The target is nicotinamide-nucleotide adenylyltransferase: MMRAFYIGRFQPYHFGHHAVITRIAEEVDELVIGIGSAQKSHEATDPFTAGERVLMLYNALENLPVRHYVLPIEDVRYNSIWVHHVASRTPRFDVVYSNNPLVIQLFREAGFCVKESPLYVRERYSGTEIRRRMIAGEKWEHLVPKPVAETIKDIDGITRLRNVSASDSNFSL

The starting nanobody, numbered sequentially along its chain: QVQLVESGGALVQPGGSLRLSCAASGFGFSIVLKRWYRQAPGKEREWVAGMDGINGDTSYEDSVKGRFTISRDDARNTVYLQMNSLKPEDTAVYYCNVLTLGEYWGQGTQVTVSS

Predicted complex (target, then binder):
């Protein structure tokens, strides 16, 4: 049995994430998916709650051919304890997939097997670009799995994002 | 190595139909994201249709919805675009696209809708 770990913010989950997960699923028996910065929501850079992100991934990955777990992971103050914090919130895993240099470094120092997941993803497959399109009224739905788009619409997520982005601007002045 | 080869582009009259094919090799085809894009002369490349390999969900650009259909044959590692009720504004080079270890494109196939 080989179990992998993969972590992202998923603000929102998009086809860039989807491609990485499908690739990992070809190599492992189970997948632990961490939702990073789980405590953040209703901010311009982090509009969706951890629960809303869990629902996005649950529905988007319903037919993924490997058993998977979606687990919220809050930030911690000190990087030096972050791997232990992750381990306290997750089943044991045998391999970490990441393209984040800090994540790679911390897990390697802790003695984990780490596979770099270099994915060529054009700028349009980023949370930042997708949120920009949502605010601007530009086309974004084809950049995310259909269930993710449906979840965002069901919670009136575009309105929320626009309102919190305007509020953040006002408060910073 | 990932390779995509499109075929089926042709000159057709308005109202006609075409079926484009994209043969894929070098990866597990069934669960990857499959897409068609097009680029008209002097315009930027635009997304046309997509199929999510995990869920089988399909999606279409508004101007082609109801006229174009994306489908697949996993046994042949092939994705199709059936184009019906073709209009002059559908004239473009059509590109097959997949997202897997990276984003991969075919060479394109020319579709021309003209009387």

All structures and binding effects described here were computed, not measured.

The first mutant, D52M with D57A, was predicted to bind far more weakly than the starting nanobody, which remained the reference. In CDR2, D52 had hydrogen-bonded to target H18 and rested against F15, while D57 lay against target K146. The mutant could not be placed reliably, so the loss of these contacts was only a plausible cause.

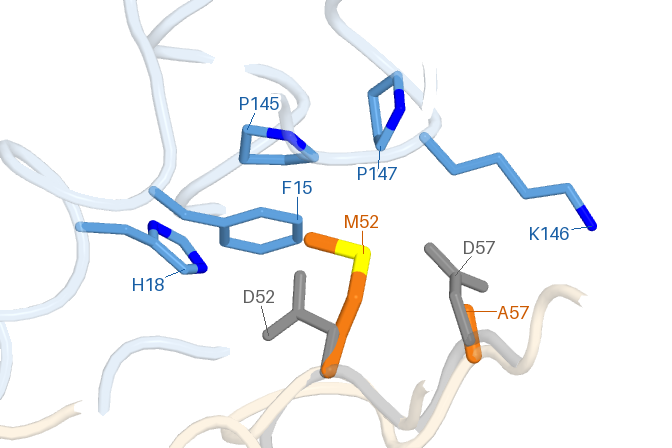
D52M and D57A overlaid on the reference pose, with old side chains gray, new ones orange, and target residues including F15, H18 and K146 blue. Here and below, any dashes link polar atoms that lie close in one sampled model; the text counts only contacts that most of the models share.

Computationally, the binder carrying G28D, L33K and D52P bound far less favorably than the reference, and no dependable complex emerged. L33 and D52 had both touched target F15. Lysine may have suited that aromatic ring poorly, and proline could not reproduce the aspartate's hydrogen bond to target H18.

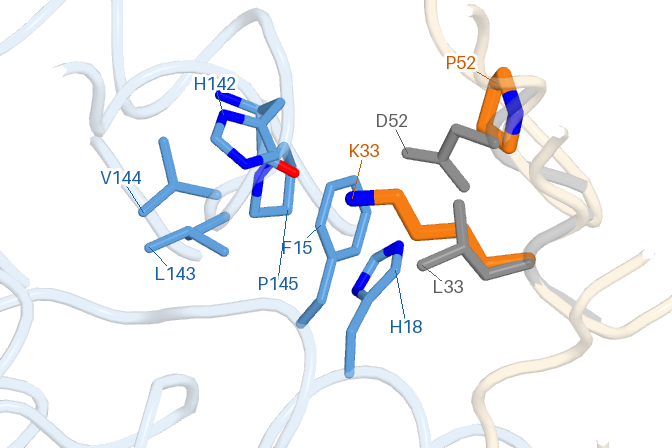
L33K and D52P overlaid on the reference pose near target F15 and H18.

For I54V with T58L, the predicted effect was favorable, and this mutant became the reference. The smaller V54 gave up target T22 but kept H18, L61, N63 and L64. Binder position 58 still hydrogen-bonded to target K146 through its backbone, which required no threonine hydroxyl. Nearby, binder N55 gained hydrogen bonds to the target backbone at N59 and N63, and binder R35 no longer sat close to the like-charged target R124, suggesting a better-seated interface.

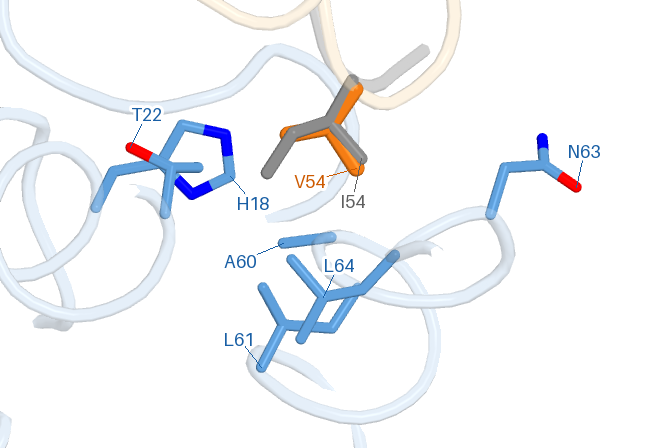
I54V among target H18, T22, L61, N63 and L64.

When F29R, N55A and D57T were made, predicted recognition improved, and all three were carried forward. A55 traded the asparagine's side-chain hydrogen bonds for packing against target A60 and P147, with a backbone bond to A60. T57 touched target P147 as well as K146. R29 only grazed target E26, but binder S30 gained hydrogen bonds to that glutamate, and binder V32 met target H18. Either loop could have supplied the benefit.

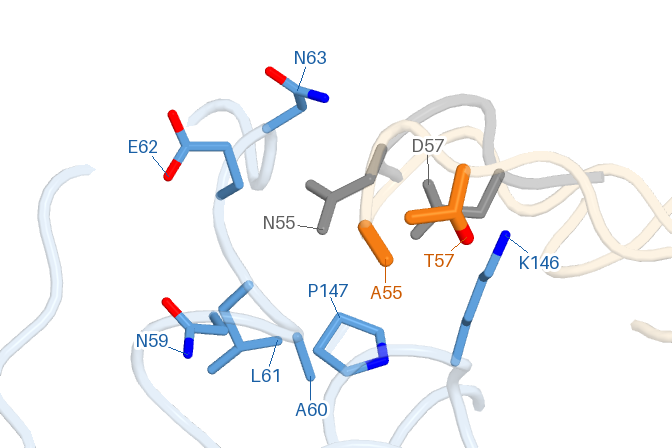
N55A and D57T beside target A60, N63, K146 and P147.

The mutant with L33V, L58I and L101T was predicted to bind about as well as the reference and was not kept. V33 still touched target F15, and I58 preserved the backbone bond to target K146. In CDR3, L101 had covered target A19, V20, R23 and P118, whereas threonine met R23 and Y120, a new contact that may have offset the losses.

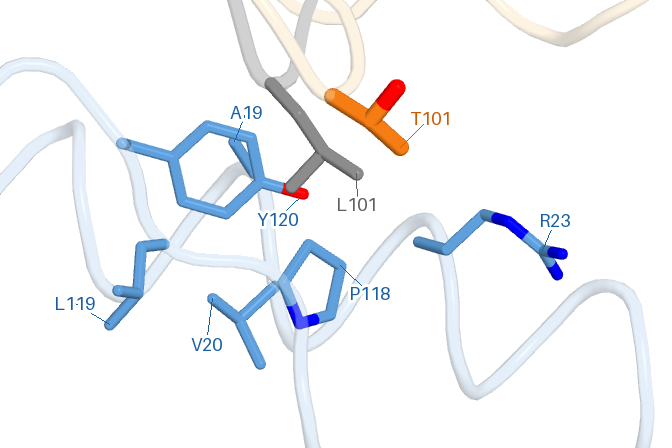
L101T near target A19, V20, R23, P118 and Y120.

In the calculations, the binder carrying G53L and G56K compared favorably with the reference and replaced it. Both glycines had merely brushed target N63. K56 now leaned on that residue, while L53 made no lasting contact. Binder V54 also shifted from target L61 and L64 to T22. The added packing may have helped, as may a stiffer CDR2 with two fewer glycines.

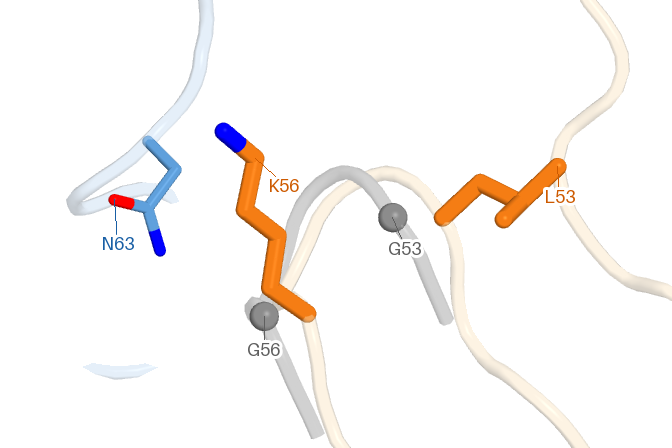
G56K and G53L with target N63.

For T100V with E103A, the modelled effect was strongly unfavorable. Binder position 100 hardly reached target A19 with either side chain. E103, however, had formed a salt bridge with target R124 and a hydrogen bond with Y125, and alanine made neither. Losing that carboxylate was the likelier cause.

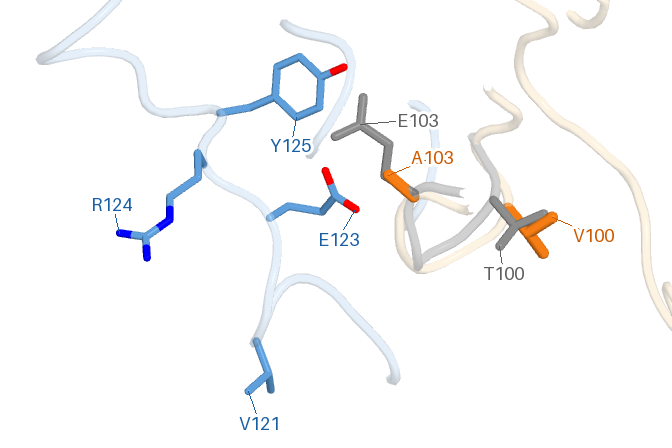
E103A and T100V with target E123, R124 and Y125.

Once R29Y and T57S were introduced, predicted recognition deteriorated. Tyrosine lay against target R23 as the arginine had, without the neighboring positive charge, and serine still touched target K146. The contacts did not explain the decline.

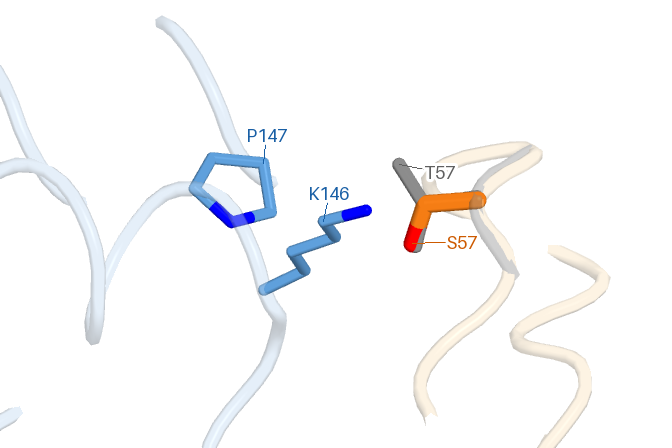
T57S beside target K146 and P147.

The mutant combining R29Y, A55G and K56G was expected to bind more weakly than the reference. Y29 again met target R23. G55 kept its backbone bond to target N63 but lost the packing against A60, and G56 scarcely reached N63. Removing both side chains probably cost contact surface and loosened the loop.

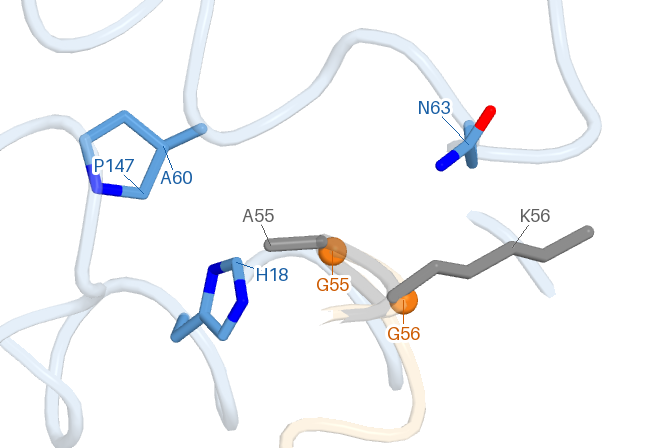
A55G and K56G near target A60, N63 and P147.

Computationally, the binder carrying V32T and S59W bound less well than the reference. T32 still touched target H18 and A19 and replaced packing against T22 with a hydrogen bond. W59 spread over target F15, P145 and K146, where serine had made little contact. Yet the backbone bonds from binder A55 to target N63 and from binder L58 to target K146 disappeared, perhaps because the bulky ring displaced CDR2.

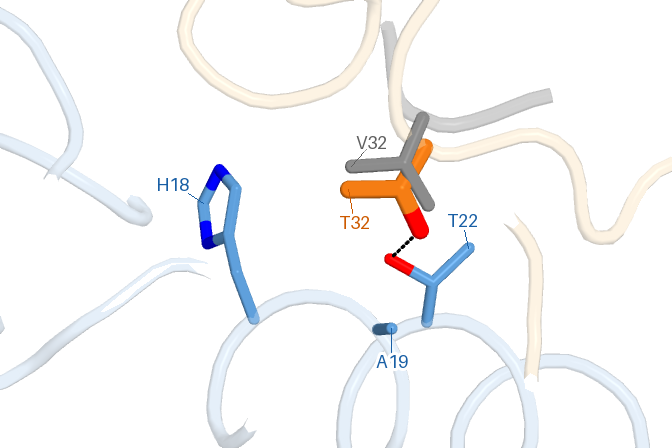
V32T beside target H18, A19 and T22.

For R29K with G102V, the predicted effect was roughly neutral, and the reference stood. Lysine left target R23 and only skimmed E26, while valine, like glycine, hardly touched target V121. The arginine's contact with R23 therefore appeared dispensable.

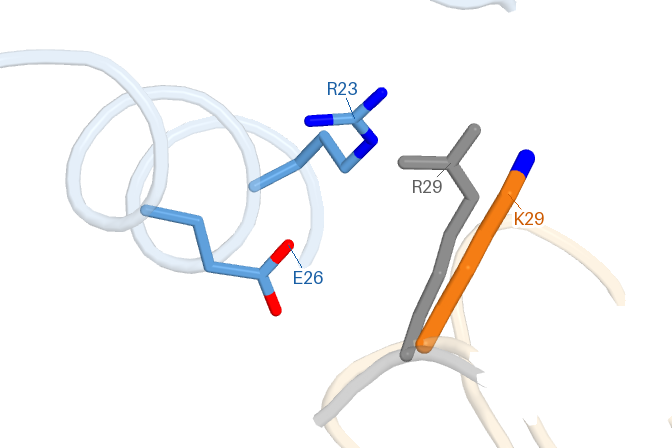
R29K with target R23 and E26.

With G28T, V32P and L33G in place, modelled recognition continued essentially unaltered, and the changes were not adopted. Binder position 28 had no stable contact before or after. P32 held target A19 and T22 but lost H18. G33 released target F15, although binder R35 now lay against that ring instead of bonding to target Y125, possibly standing in for the leucine.

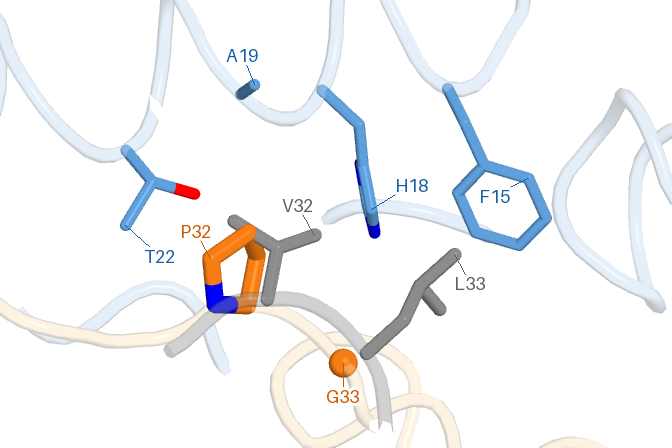
V32P and L33G near target F15, H18, A19 and T22.

The mutant with S30L and L99S was predicted to bind far more weakly than the reference, and its placement was uncertain. S30 had hydrogen-bonded to target E26 through both backbone and side chain, and L99 had rested on target Y125. Each change plausibly mismatched its partner, since leucine has no hydroxyl for a carboxylate and serine offers an aromatic ring little nonpolar surface.

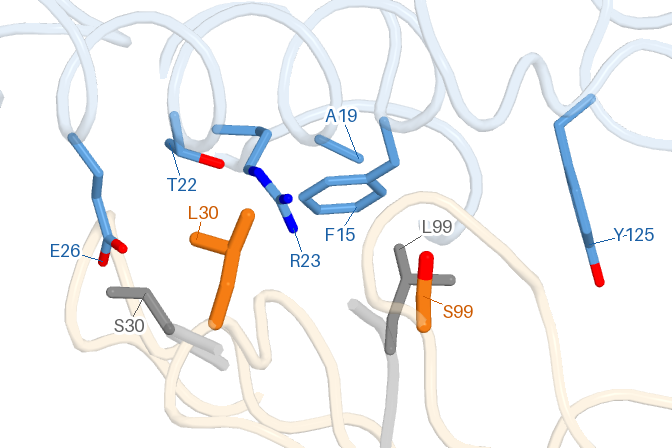
S30L and L99S with target residues including T22, E26 and Y125.

In the calculations, the binder carrying D52G, S59L and L101R fared far worse than the reference and gave no trustworthy complex. Glycine removed the group that had bonded to target H18, whereas S59 had little contact to lose. L101 had occupied the patch formed by target A19, V20, R23 and P118, where an arginine might have been repelled by R23.

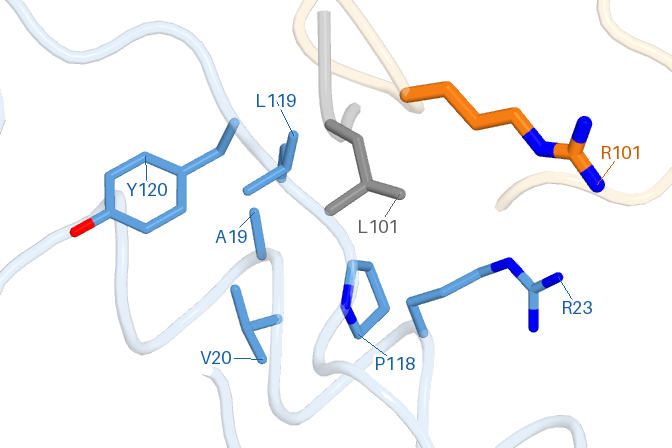
L101R overlaid on the reference pose near target A19, V20, R23 and P118.

For V32I, R35S and D52G together, the computed effect was unfavorable. I32 kept the valine's contacts with target H18, A19 and T22. S35 and G52 lost the hydrogen bonds to target Y125 and H18, respectively, and binder E103 also lost its bond to Y125. These polar losses offered the simplest explanation.

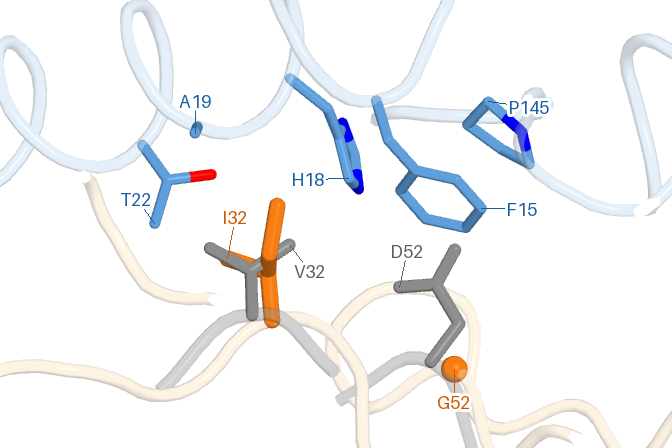
V32I and D52G near target F15, H18, A19 and T22.

When S30I, A55L and L101A were made, predicted recognition declined. I30 touched target T22 and E26 but lacked the serine's hydrogen bonds, and A101 was too short to fill the leucine's site. L55 added contact with target P147, while binder K56 and T57 came away from target N63 and K146. The new nonpolar contacts apparently did not repay these losses.

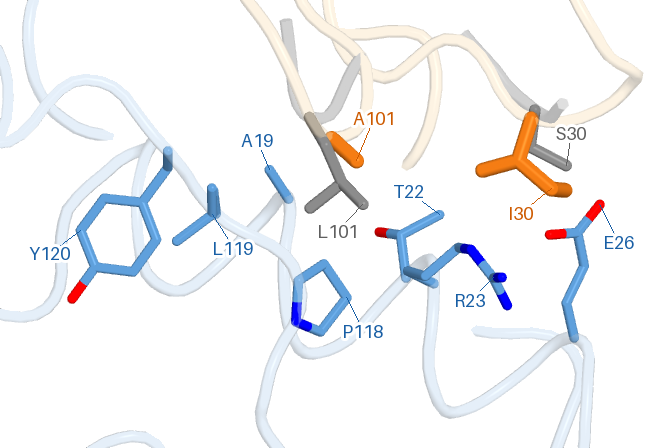
L101A and S30I with target T22, R23, E26 and P118.

The mutant pairing R29Y with V54N was expected to bind far more weakly than the reference, and no reliable arrangement was found. R29 had touched target R23, and V54 had nestled against target H18 and T22. Because other mutants containing R29Y suffered less, placing a polar amide in the valine's site may have added to the damage.

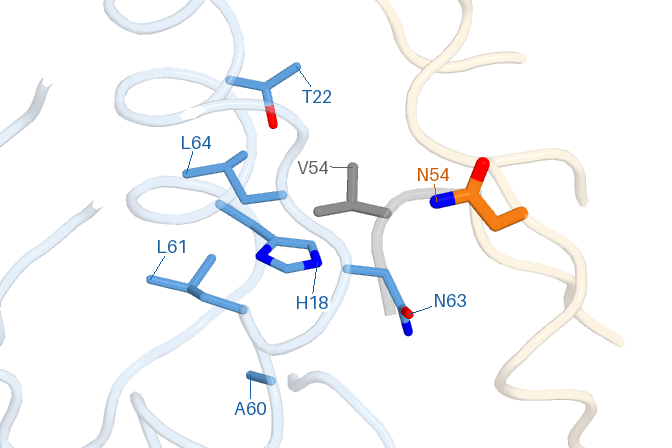
V54N overlaid on the reference pose near target H18, T22 and L61.

Computationally, the binder carrying V54P and L101Y bound much less favorably than the reference. P54 retained target H18 but lost T22. Y101 only grazed target R23, P118 and Y120, without the leucine's packing or its backbone bond to target V121. The ring may have been too large for the site, and proline may also have strained CDR2.

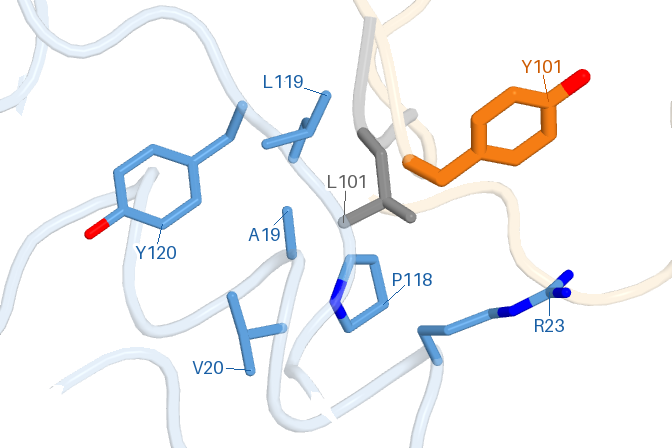
L101Y near target A19, V20, R23, P118 and Y120.

The best design carried F29R, G53L, I54V, N55A, G56K, D57T and T58L, and was predicted to bind far better than the starting nanobody, with a confidently modelled interface.

Its sequence: QVQLVESGGALVQPGGSLRLSCAASGFGRSIVLKRWYRQAPGKEREWVAGMDLVAKTLSYEDSVKGRFTISRDDARNTVYLQMNSLKPEDTAVYYCNVLTLGEYWGQGTQVTVSS

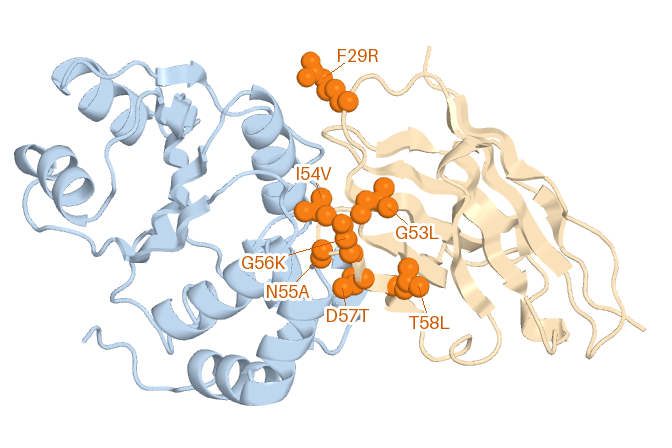
The final complex, with the target pale blue, the binder pale orange and side chains that differ from the start as orange spheres.

Because changes always came in groups, the lessons for single positions are inferences. The predictions favored keeping the binder's polar anchors: D52 for target H18, S30 for target E26, and the acidic E103 for target R124 and Y125. Every mutant that replaced one of them lost ground. They also favored modestly sized aliphatic side chains, with V54 against target H18 and T22, and L101 against target A19, V20, R23 and P118. Threonine was tolerated at binder position 101, but mutants with alanine, arginine or tyrosine there, or with asparagine or proline at 54, fared worse.

Along the rest of CDR2, the preferred combination set a small A55 against target A60, K56 against target N63, and T57 and the backbone of position 58 against target K146. Glycines at binder positions 55 and 56, larger side chains at 59 and tyrosine at 29 appeared in mutants predicted to bind more weakly, whereas position 33 could shrink without evident cost. The binder's framework completed the interface, with E46 and E61 pairing with target K139, W47 against target H142 and Y37 bonded to target R124, though these residues were never varied. Overall, the predictions favored snug packing that preserved the existing hydrogen bonds over extra bulk that displaced them.